# Editing a nanobody against a TM1812 family CRISPR-associated protein

The target is a TM1812 family CRISPR-associated protein from Eubacterium, possibly a single domain of it.

Target sequence: MQKTFISAISLQAPGNLKKFTYHPDGFELKNNRETSFPLVPIIAEYMGERKEDVCVIAILPEGKDAAENFQTFKNELQEIGLTAENVTGLSLEGKSNGKNGIKLLLQLLDAIPDDTLVYSDITYNTKPMSAMVLCAMNLVEKVKDAEVAGIYYGEIPRIGGKAVPEKAALCDITQFKTLLDITNYMEQLEIADIRSALEYLLL

Starting nanobody, numbered sequentially like the target: DVQLQASGGGSVQAGGSLRLSCVASQNFLGIKFAGWYRQVPGSQRERVALIFKSLRFYAGSVEGRFTISRDNAKNSIYLQMNNLKPEDSAVYYCRAFGSRQYWGQGTQVTVSS

In silico complex, binder last:
Amino acid sequence: MQKTFISAISLQAPGNLKKFTYHPDGFELKNNRETSFPLVPIIAEYMGERKEDVCVIAILPEGKDAAENFQTFKNELQEIGLTAENVTGLSLEGKSNGKNGIKLLLQLLDAIPDDTLVYSDITYNTKPMSAMVLCAMNLVEKVKDAEVAGIYYGEIPRIGGKAVPEKAALCDITQFKTLLDITNYMEQLEIADIRSALEYLLL
Amino acid sequence: DVQLQASGGGSVQAGGSLRLSCVASQNFLGIKFAGWYRQVPGSQRERVALIFKSLRFYAGSVEGRFTISRDNAKNSIYLQMNNLKPEDSAVYYCRAFGSRQYWGQGTQVTVSS
């Protein structure tokens, strides 16, 4: 089964790109690990036995810091048995605006293979990028015969402006995509009481 | 190209049971919802049961008597129909849908008094 994993690359200065153990919130990881990239434990959990069927897509902001952090990401992927052949970088160019968001959407559409499971981590996304990625996840299911299997967010809480790494969490937010699925197919589902259905399915 | 093959229909006396099966020719990737519809001649198809993740939806007239299930490993959906009544007589169609939509060819269920 083809599997695709998507994450943006951090813009933090490379000396500040620290490793944490992200504790799964409400789900389990059999082989959790310390990482600078919350997508990495997700890849390790779900990539399966056929490493040739793994596609990793990195969204690369401009700049030297992103290039160095991308190398750190690739090094972590090598630690779990992937190689450069598994990794595609998508370079971001230009201003943060709607047209450039659509250009990124088109790059994702081109890079995501047909007939694939899709996993996304949004930890290092900008706010507009996260909105666009959710739209892209909806689109690829329609035009690529893809299935969105997970959407994740790594959270490091801050108290008094100070990171609390022992409370680092890996949050599963796939329910946001499930809500879109209910909305997209509402007529076909013939839901008589939407509030009760949402409470039962999502809570 | 997914093709759905429905089976398990037949004739049964009231109070009896039938189990409908619907088998897909390929993996259900890109299909999120599955279910059963039924139609009597001269009427529109009506929803009998749908399955979506942990949710099951039933028409009020069959709730408590019918159970839908899905086996992704076998690319199959099932409808267990218990305590059948003459008004359950119809052609039953399976449906799978998501980014695309597929219908089975239907299987006749006939319930005698």

Every structure and binding outcome here is a computed prediction, with no affinity measurement behind it.

## K to R at position 53

This CDR2 edit leaves predicted binding about the same. The lysine only grazes the target's T178, while arginine hydrogen-bonds to the backbone of target V148. That bond brings no clear benefit, so the starting nanobody remains the current lead.

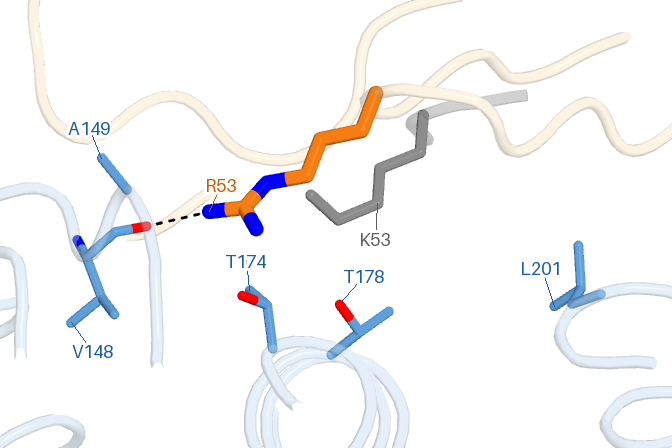
K to R at position 53 near target V148 and T178, with the old side chain gray, the new one orange and target residues blue. Only one of the repeated predictions is pictured each time, with dashes for its possible hydrogen bonds; some don't hold up in repeat predictions, and the text doesn't count them.

## G to M at position 30, F to Q at 52, G to L at 98

With an edit in each CDR, predicted binding is far weaker, and the design is dropped. Before, G30 brushes target A146 and E147, F52 rests on target T178, and G98's backbone hydrogen-bonds to target Y185. Afterward there is no reliable pose. Replacing glycines may crowd the loops, but no single edit can be blamed.

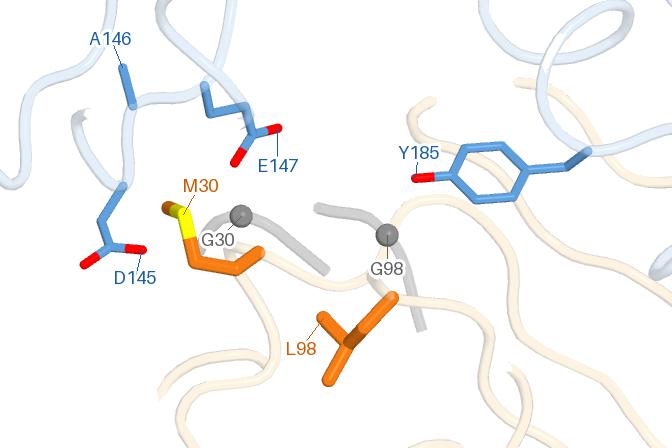
G to M at position 30 and G to L at 98, with target D145, A146, E147 and Y185.

## F to L at position 33

This CDR1 edit is predicted to diminish binding and is set aside. Phenylalanine lies against target Y185 and L189, whereas the leucine design cannot be placed with confidence. The patch probably needs a broad, flat ring.

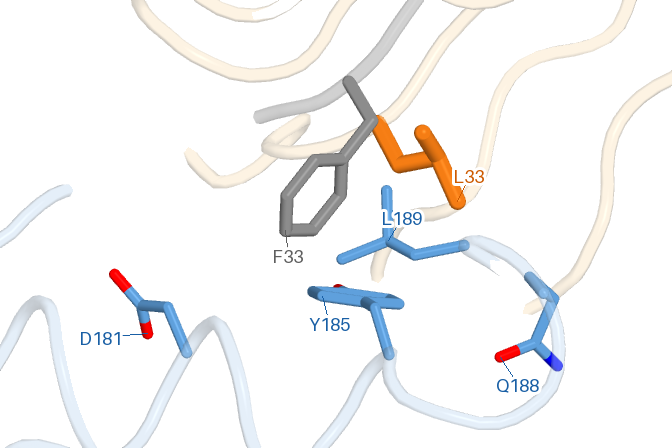
F to L at position 33, with target Y185, Q188 and L189.

## K to R at position 32, F to L at 52, G to K at 98

Predicted binding is stronger, and this design becomes the current lead. The pose shifts. K32 forms salt bridges with target E141 and D181 but sits near the like-charged K177. R32 keeps the E141 bridge, leans on target Y185 and hydrogen-bonds to the backbones of E141 and A146, as arginine's broad tip allows.

Position 52 moves from target T178 to D181 and L189. Position 98 trades its backbone bond to Y185 for a salt bridge with target D145, taking over from the nanobody's R100. Elsewhere, nanobody K53 pairs with E141 and Y37 bonds to target E190. Positive charge suits this acidic surface, though the edits share the credit.

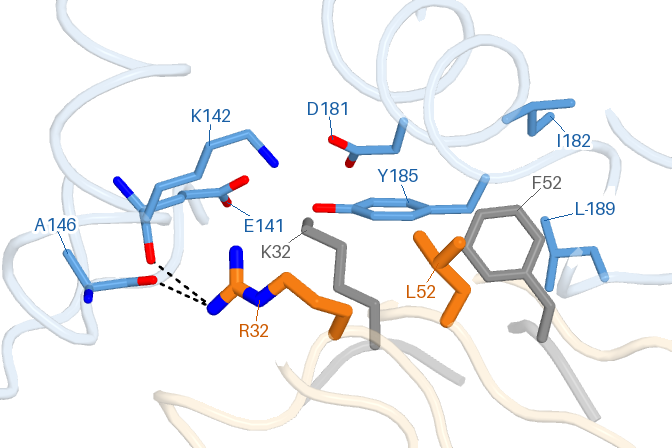
K to R at position 32 and F to L at 52, with target E141, A146, D181, Y185 and L189.

## F to Y at position 57

Predicted binding is essentially unchanged by this CDR2 edit, which is not kept. The ring stays on target L201 and swaps L189 for Y200, while nanobody Y37 and L52 lose their links to target E190 and L189, respectively. The added hydroxyl appears tolerated.

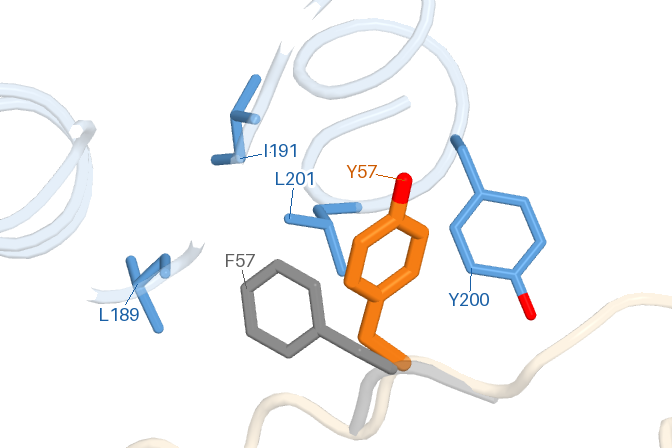
F to Y at position 57, with target L189, Y200 and L201.

## R to D at position 32, F to Y at 57, F to I at 97

This design is a far poorer predicted binder and is discarded. No dependable pose emerges. Y57 is harmless alone, so suspicion falls on the other edits: aspartate puts negative charge where R32 pairs with target E141, and isoleucine removes the ring lying on target Y185 and Q188.

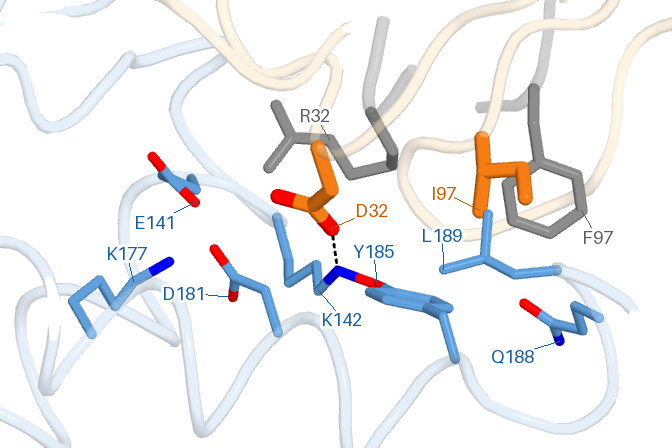
R to D at position 32 and F to I at 97, with target E141, D181, Y185 and Q188.

## F to Y at position 33, F to D at 57

The pair brings a large predicted loss, leaving the current lead in place. F33 covers target Y185, Q188 and L189, and F57 touches L189 and L201; the new design's placement is uncertain. A hydroxyl or a charge could be costly against these largely nonpolar surfaces, but the effects cannot be separated.

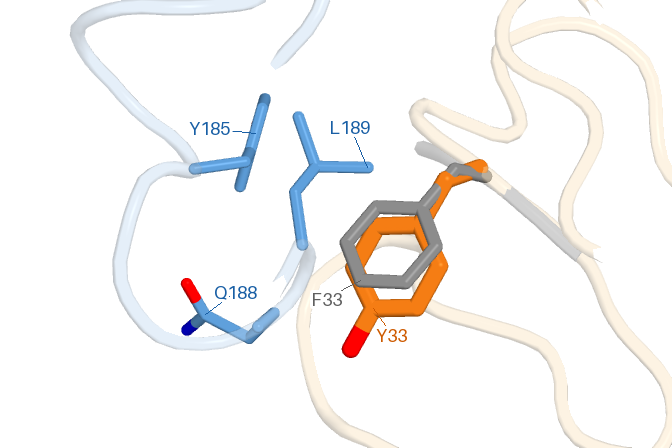
F to Y at position 33, with target Y185, Q188 and L189.

## F to Y at position 97

This CDR3 edit makes little difference to predicted binding, so the current lead stands. Both rings sit against target Y185 and Q188, suggesting that the ring does the work.

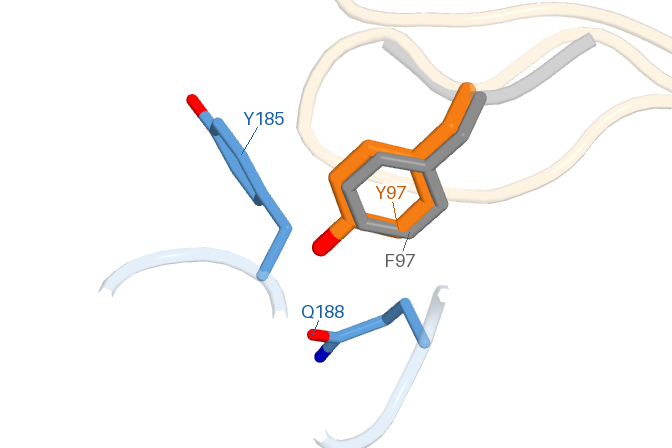
F to Y at position 97, with target Y185 and Q188.

## F to I at position 57, F to Y at 97

Together these edits are predicted to boost binding, making this the current lead. I57 retains target L201 but gives up L189, Y97 keeps the old ring's contacts, and nanobody K53 gains a hydrogen bond to the backbone of target V148. Since Y97 alone is neutral, I57 seems to make the difference, at least in this pairing. Its smaller side chain may let CDR2 settle better.

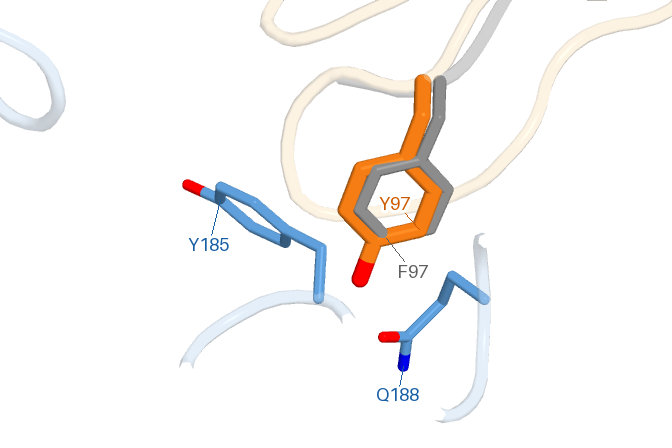
F to Y at position 97 in the paired design, with target Y185 and Q188.

## L to F at position 29

Predicted binding is weaker with this CDR1 edit, and leucine stays. L29 nestles among target M1, D115, T116, L117 and E147. Phenylalanine loses T116, perhaps because a rigid ring fits the site less well.

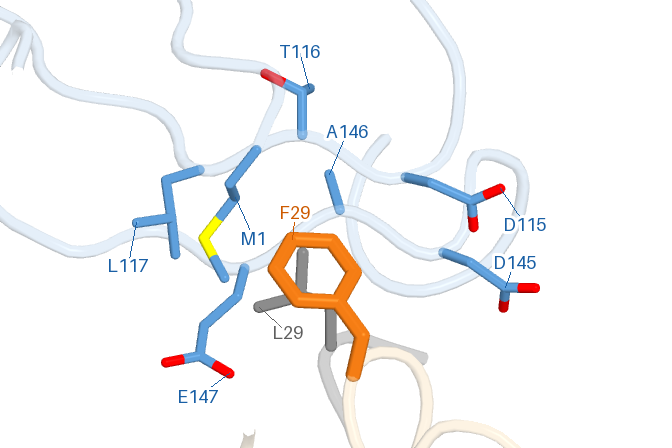
L to F at position 29, with target M1, D115, T116, L117 and E147.

## L to A at position 29, G to H at 30

The result is a predicted loss, and neither edit is kept. Alanine holds none of leucine's contacts. Where glycine skims target D145, histidine presses against it and hydrogen-bonds to target D115, but nanobody R32 loses its salt bridge with E141. The new contacts apparently fail to cover the losses.

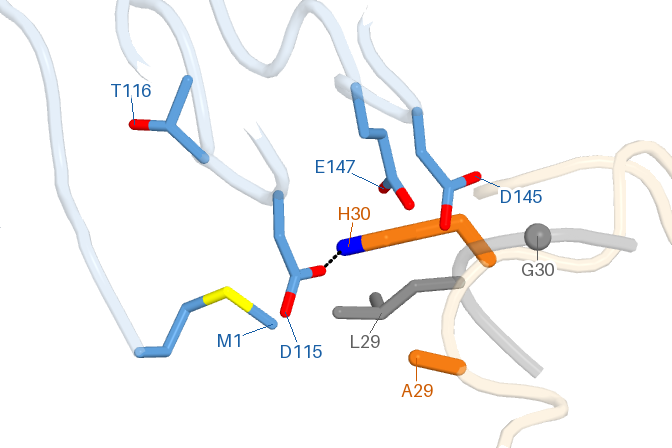
L to A at position 29 and G to H at 30, with the old nanobody overlaid on the new pose near target D115, T116 and D145.

## Q to D at position 101

This CDR3 edit is predicted to strengthen binding and gives a new current lead. Neither residue makes lasting contact with the target, and nanobody L29 loses touch with target M1. The contacts do not explain the gain.

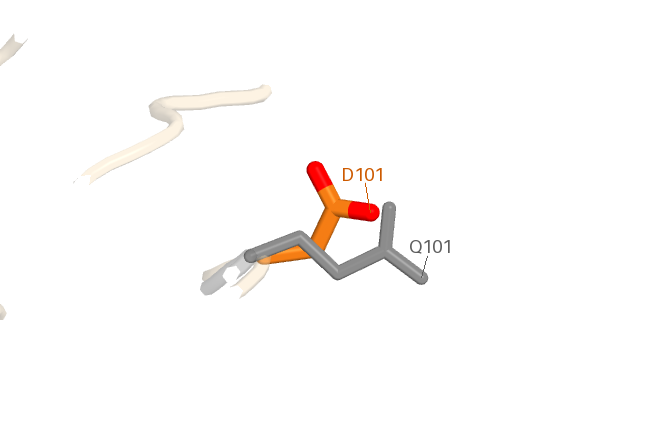
Q to D at position 101, with no target residue close enough to draw.

## L to I at position 52, K to R at 53, L to V at 55

These CDR2 edits yield a poorer predicted binder and are dropped. I52 keeps target D181 but exchanges L189 for I182. R53 preserves lysine's salt bridges to target E141 and D181 while leaning on the like-charged K177. V55 keeps target L201 and trades I182 for Y200. Nanobody Y37 and I57 also lose contacts, so the loop may fit less well overall.

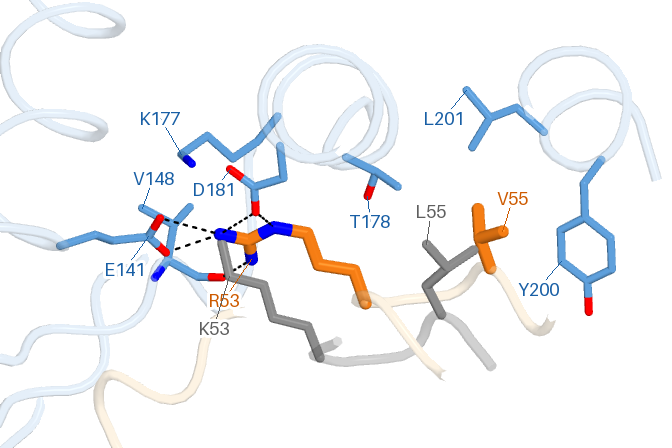
K to R at position 53 and L to V at 55, with target E141, K177, D181, Y200 and L201.

## Y to Q at position 97

Predicted binding is much weaker, so tyrosine stays. Glutamine fails to hold target Y185 and Q188, and nanobody R32 loses its hydrogen bonds to the target backbone. The ring may help seat the neighboring loop too.

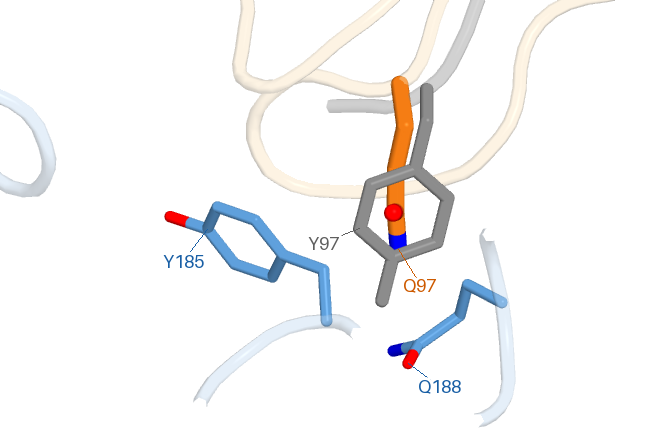
Y to Q at position 97, with target Y185 and Q188.

## L to F at position 55

Predicted binding holds roughly level, and the current lead is unchanged. Leucine touches target I182 and L201; phenylalanine adds I191, A197 and Y200. However, nanobody I57 loses L201, which may offset the wider coverage.

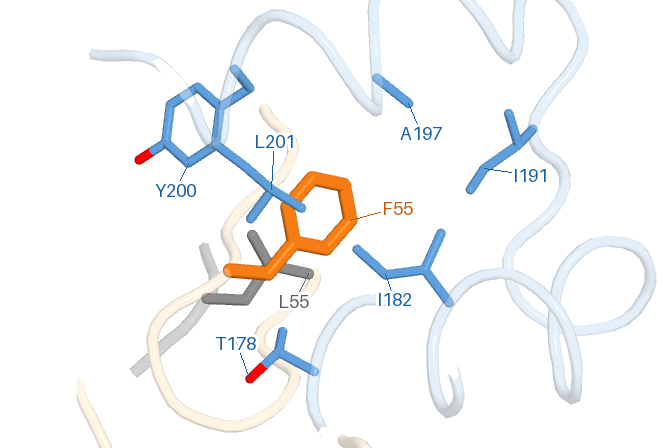
L to F at position 55, with target I182, I191, A197, Y200 and L201.

## Y to R at position 97

This edit is predicted to weaken binding sharply and is rejected. Arginine scarcely meets target Y185 and Q188, and nanobody Y37 loses target E190. As with glutamine, a flexible polar chain seems a poor substitute for a ring.

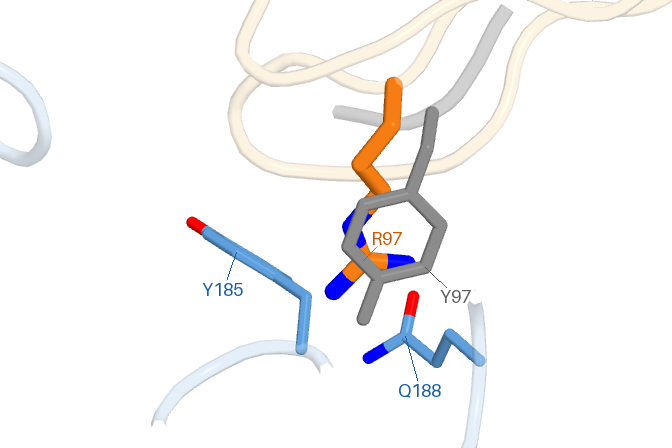
Y to R at position 97, with target Y185 and Q188.

## L to V at position 52

A large predicted loss follows, and leucine is retained. Valine keeps target L189 but no longer reaches D181. Nanobody Y37 also loses target E190, and R32 its bond to target A146. Leucine's shape probably lets it span D181 and L189, which neither valine nor isoleucine manages.

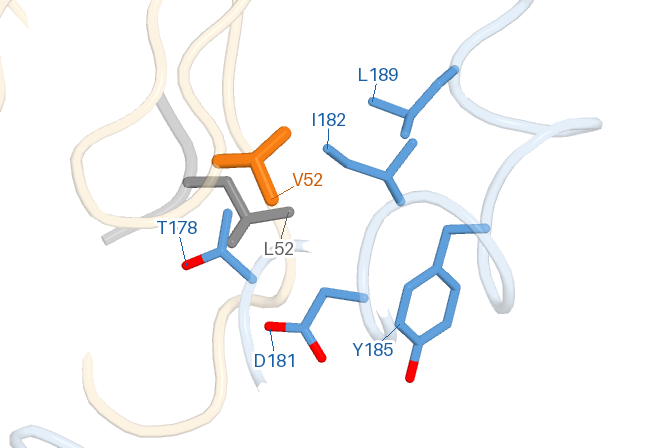
L to V at position 52, with target D181, I182 and L189.

## What this target wants

The best design carries R32, L52, I57, Y97, K98 and D101. Its predicted binding is far stronger than the starting nanobody's, with moderate confidence in the modelled interface.

Final sequence: DVQLQASGGGSVQAGGSLRLSCVASQNFLGIRFAGWYRQVPGSQRERVALILKSLRIYAGSVEGRFTISRDNAKNSIYLQMNNLKPEDSAVYYCRAYKSRDYWGQGTQVTVSS

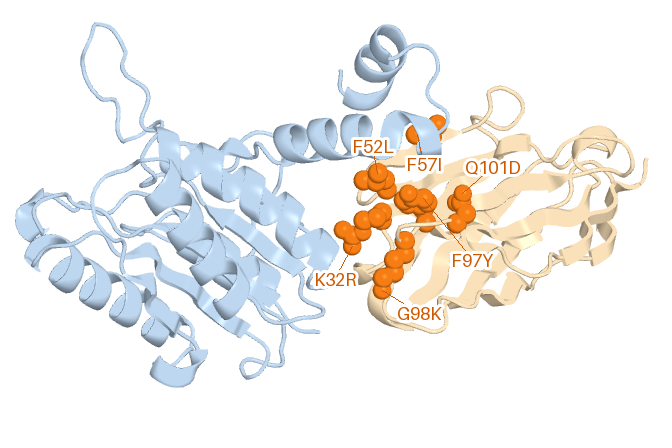
The final complex, with the target pale blue, the nanobody pale orange and the changed side chains as orange spheres.

The predictions favor aromatic rings against target Y185 and Q188: phenylalanine at nanobody position 33, and tyrosine or phenylalanine at 97. They favor leucine at 52 to span target D181 and L189, leucine at 29 beside target T116 and L117, and nonpolar side chains at 55 and 57 against target L201.

Around that core, the favored design sets R32, K53 and K98 against the target's acidic E141, D181 and D145, though these charges are never tested by removing one alone. D101 helps in the predictions for reasons that remain unclear.

The predictions argue against losing the rings at 33 or 97, shortening 52, or enlarging 29. Acidic residues at 32 or 57 are also suspect, although they appear only alongside other edits. Extra contacts alone, as with F55, do not guarantee a predicted gain.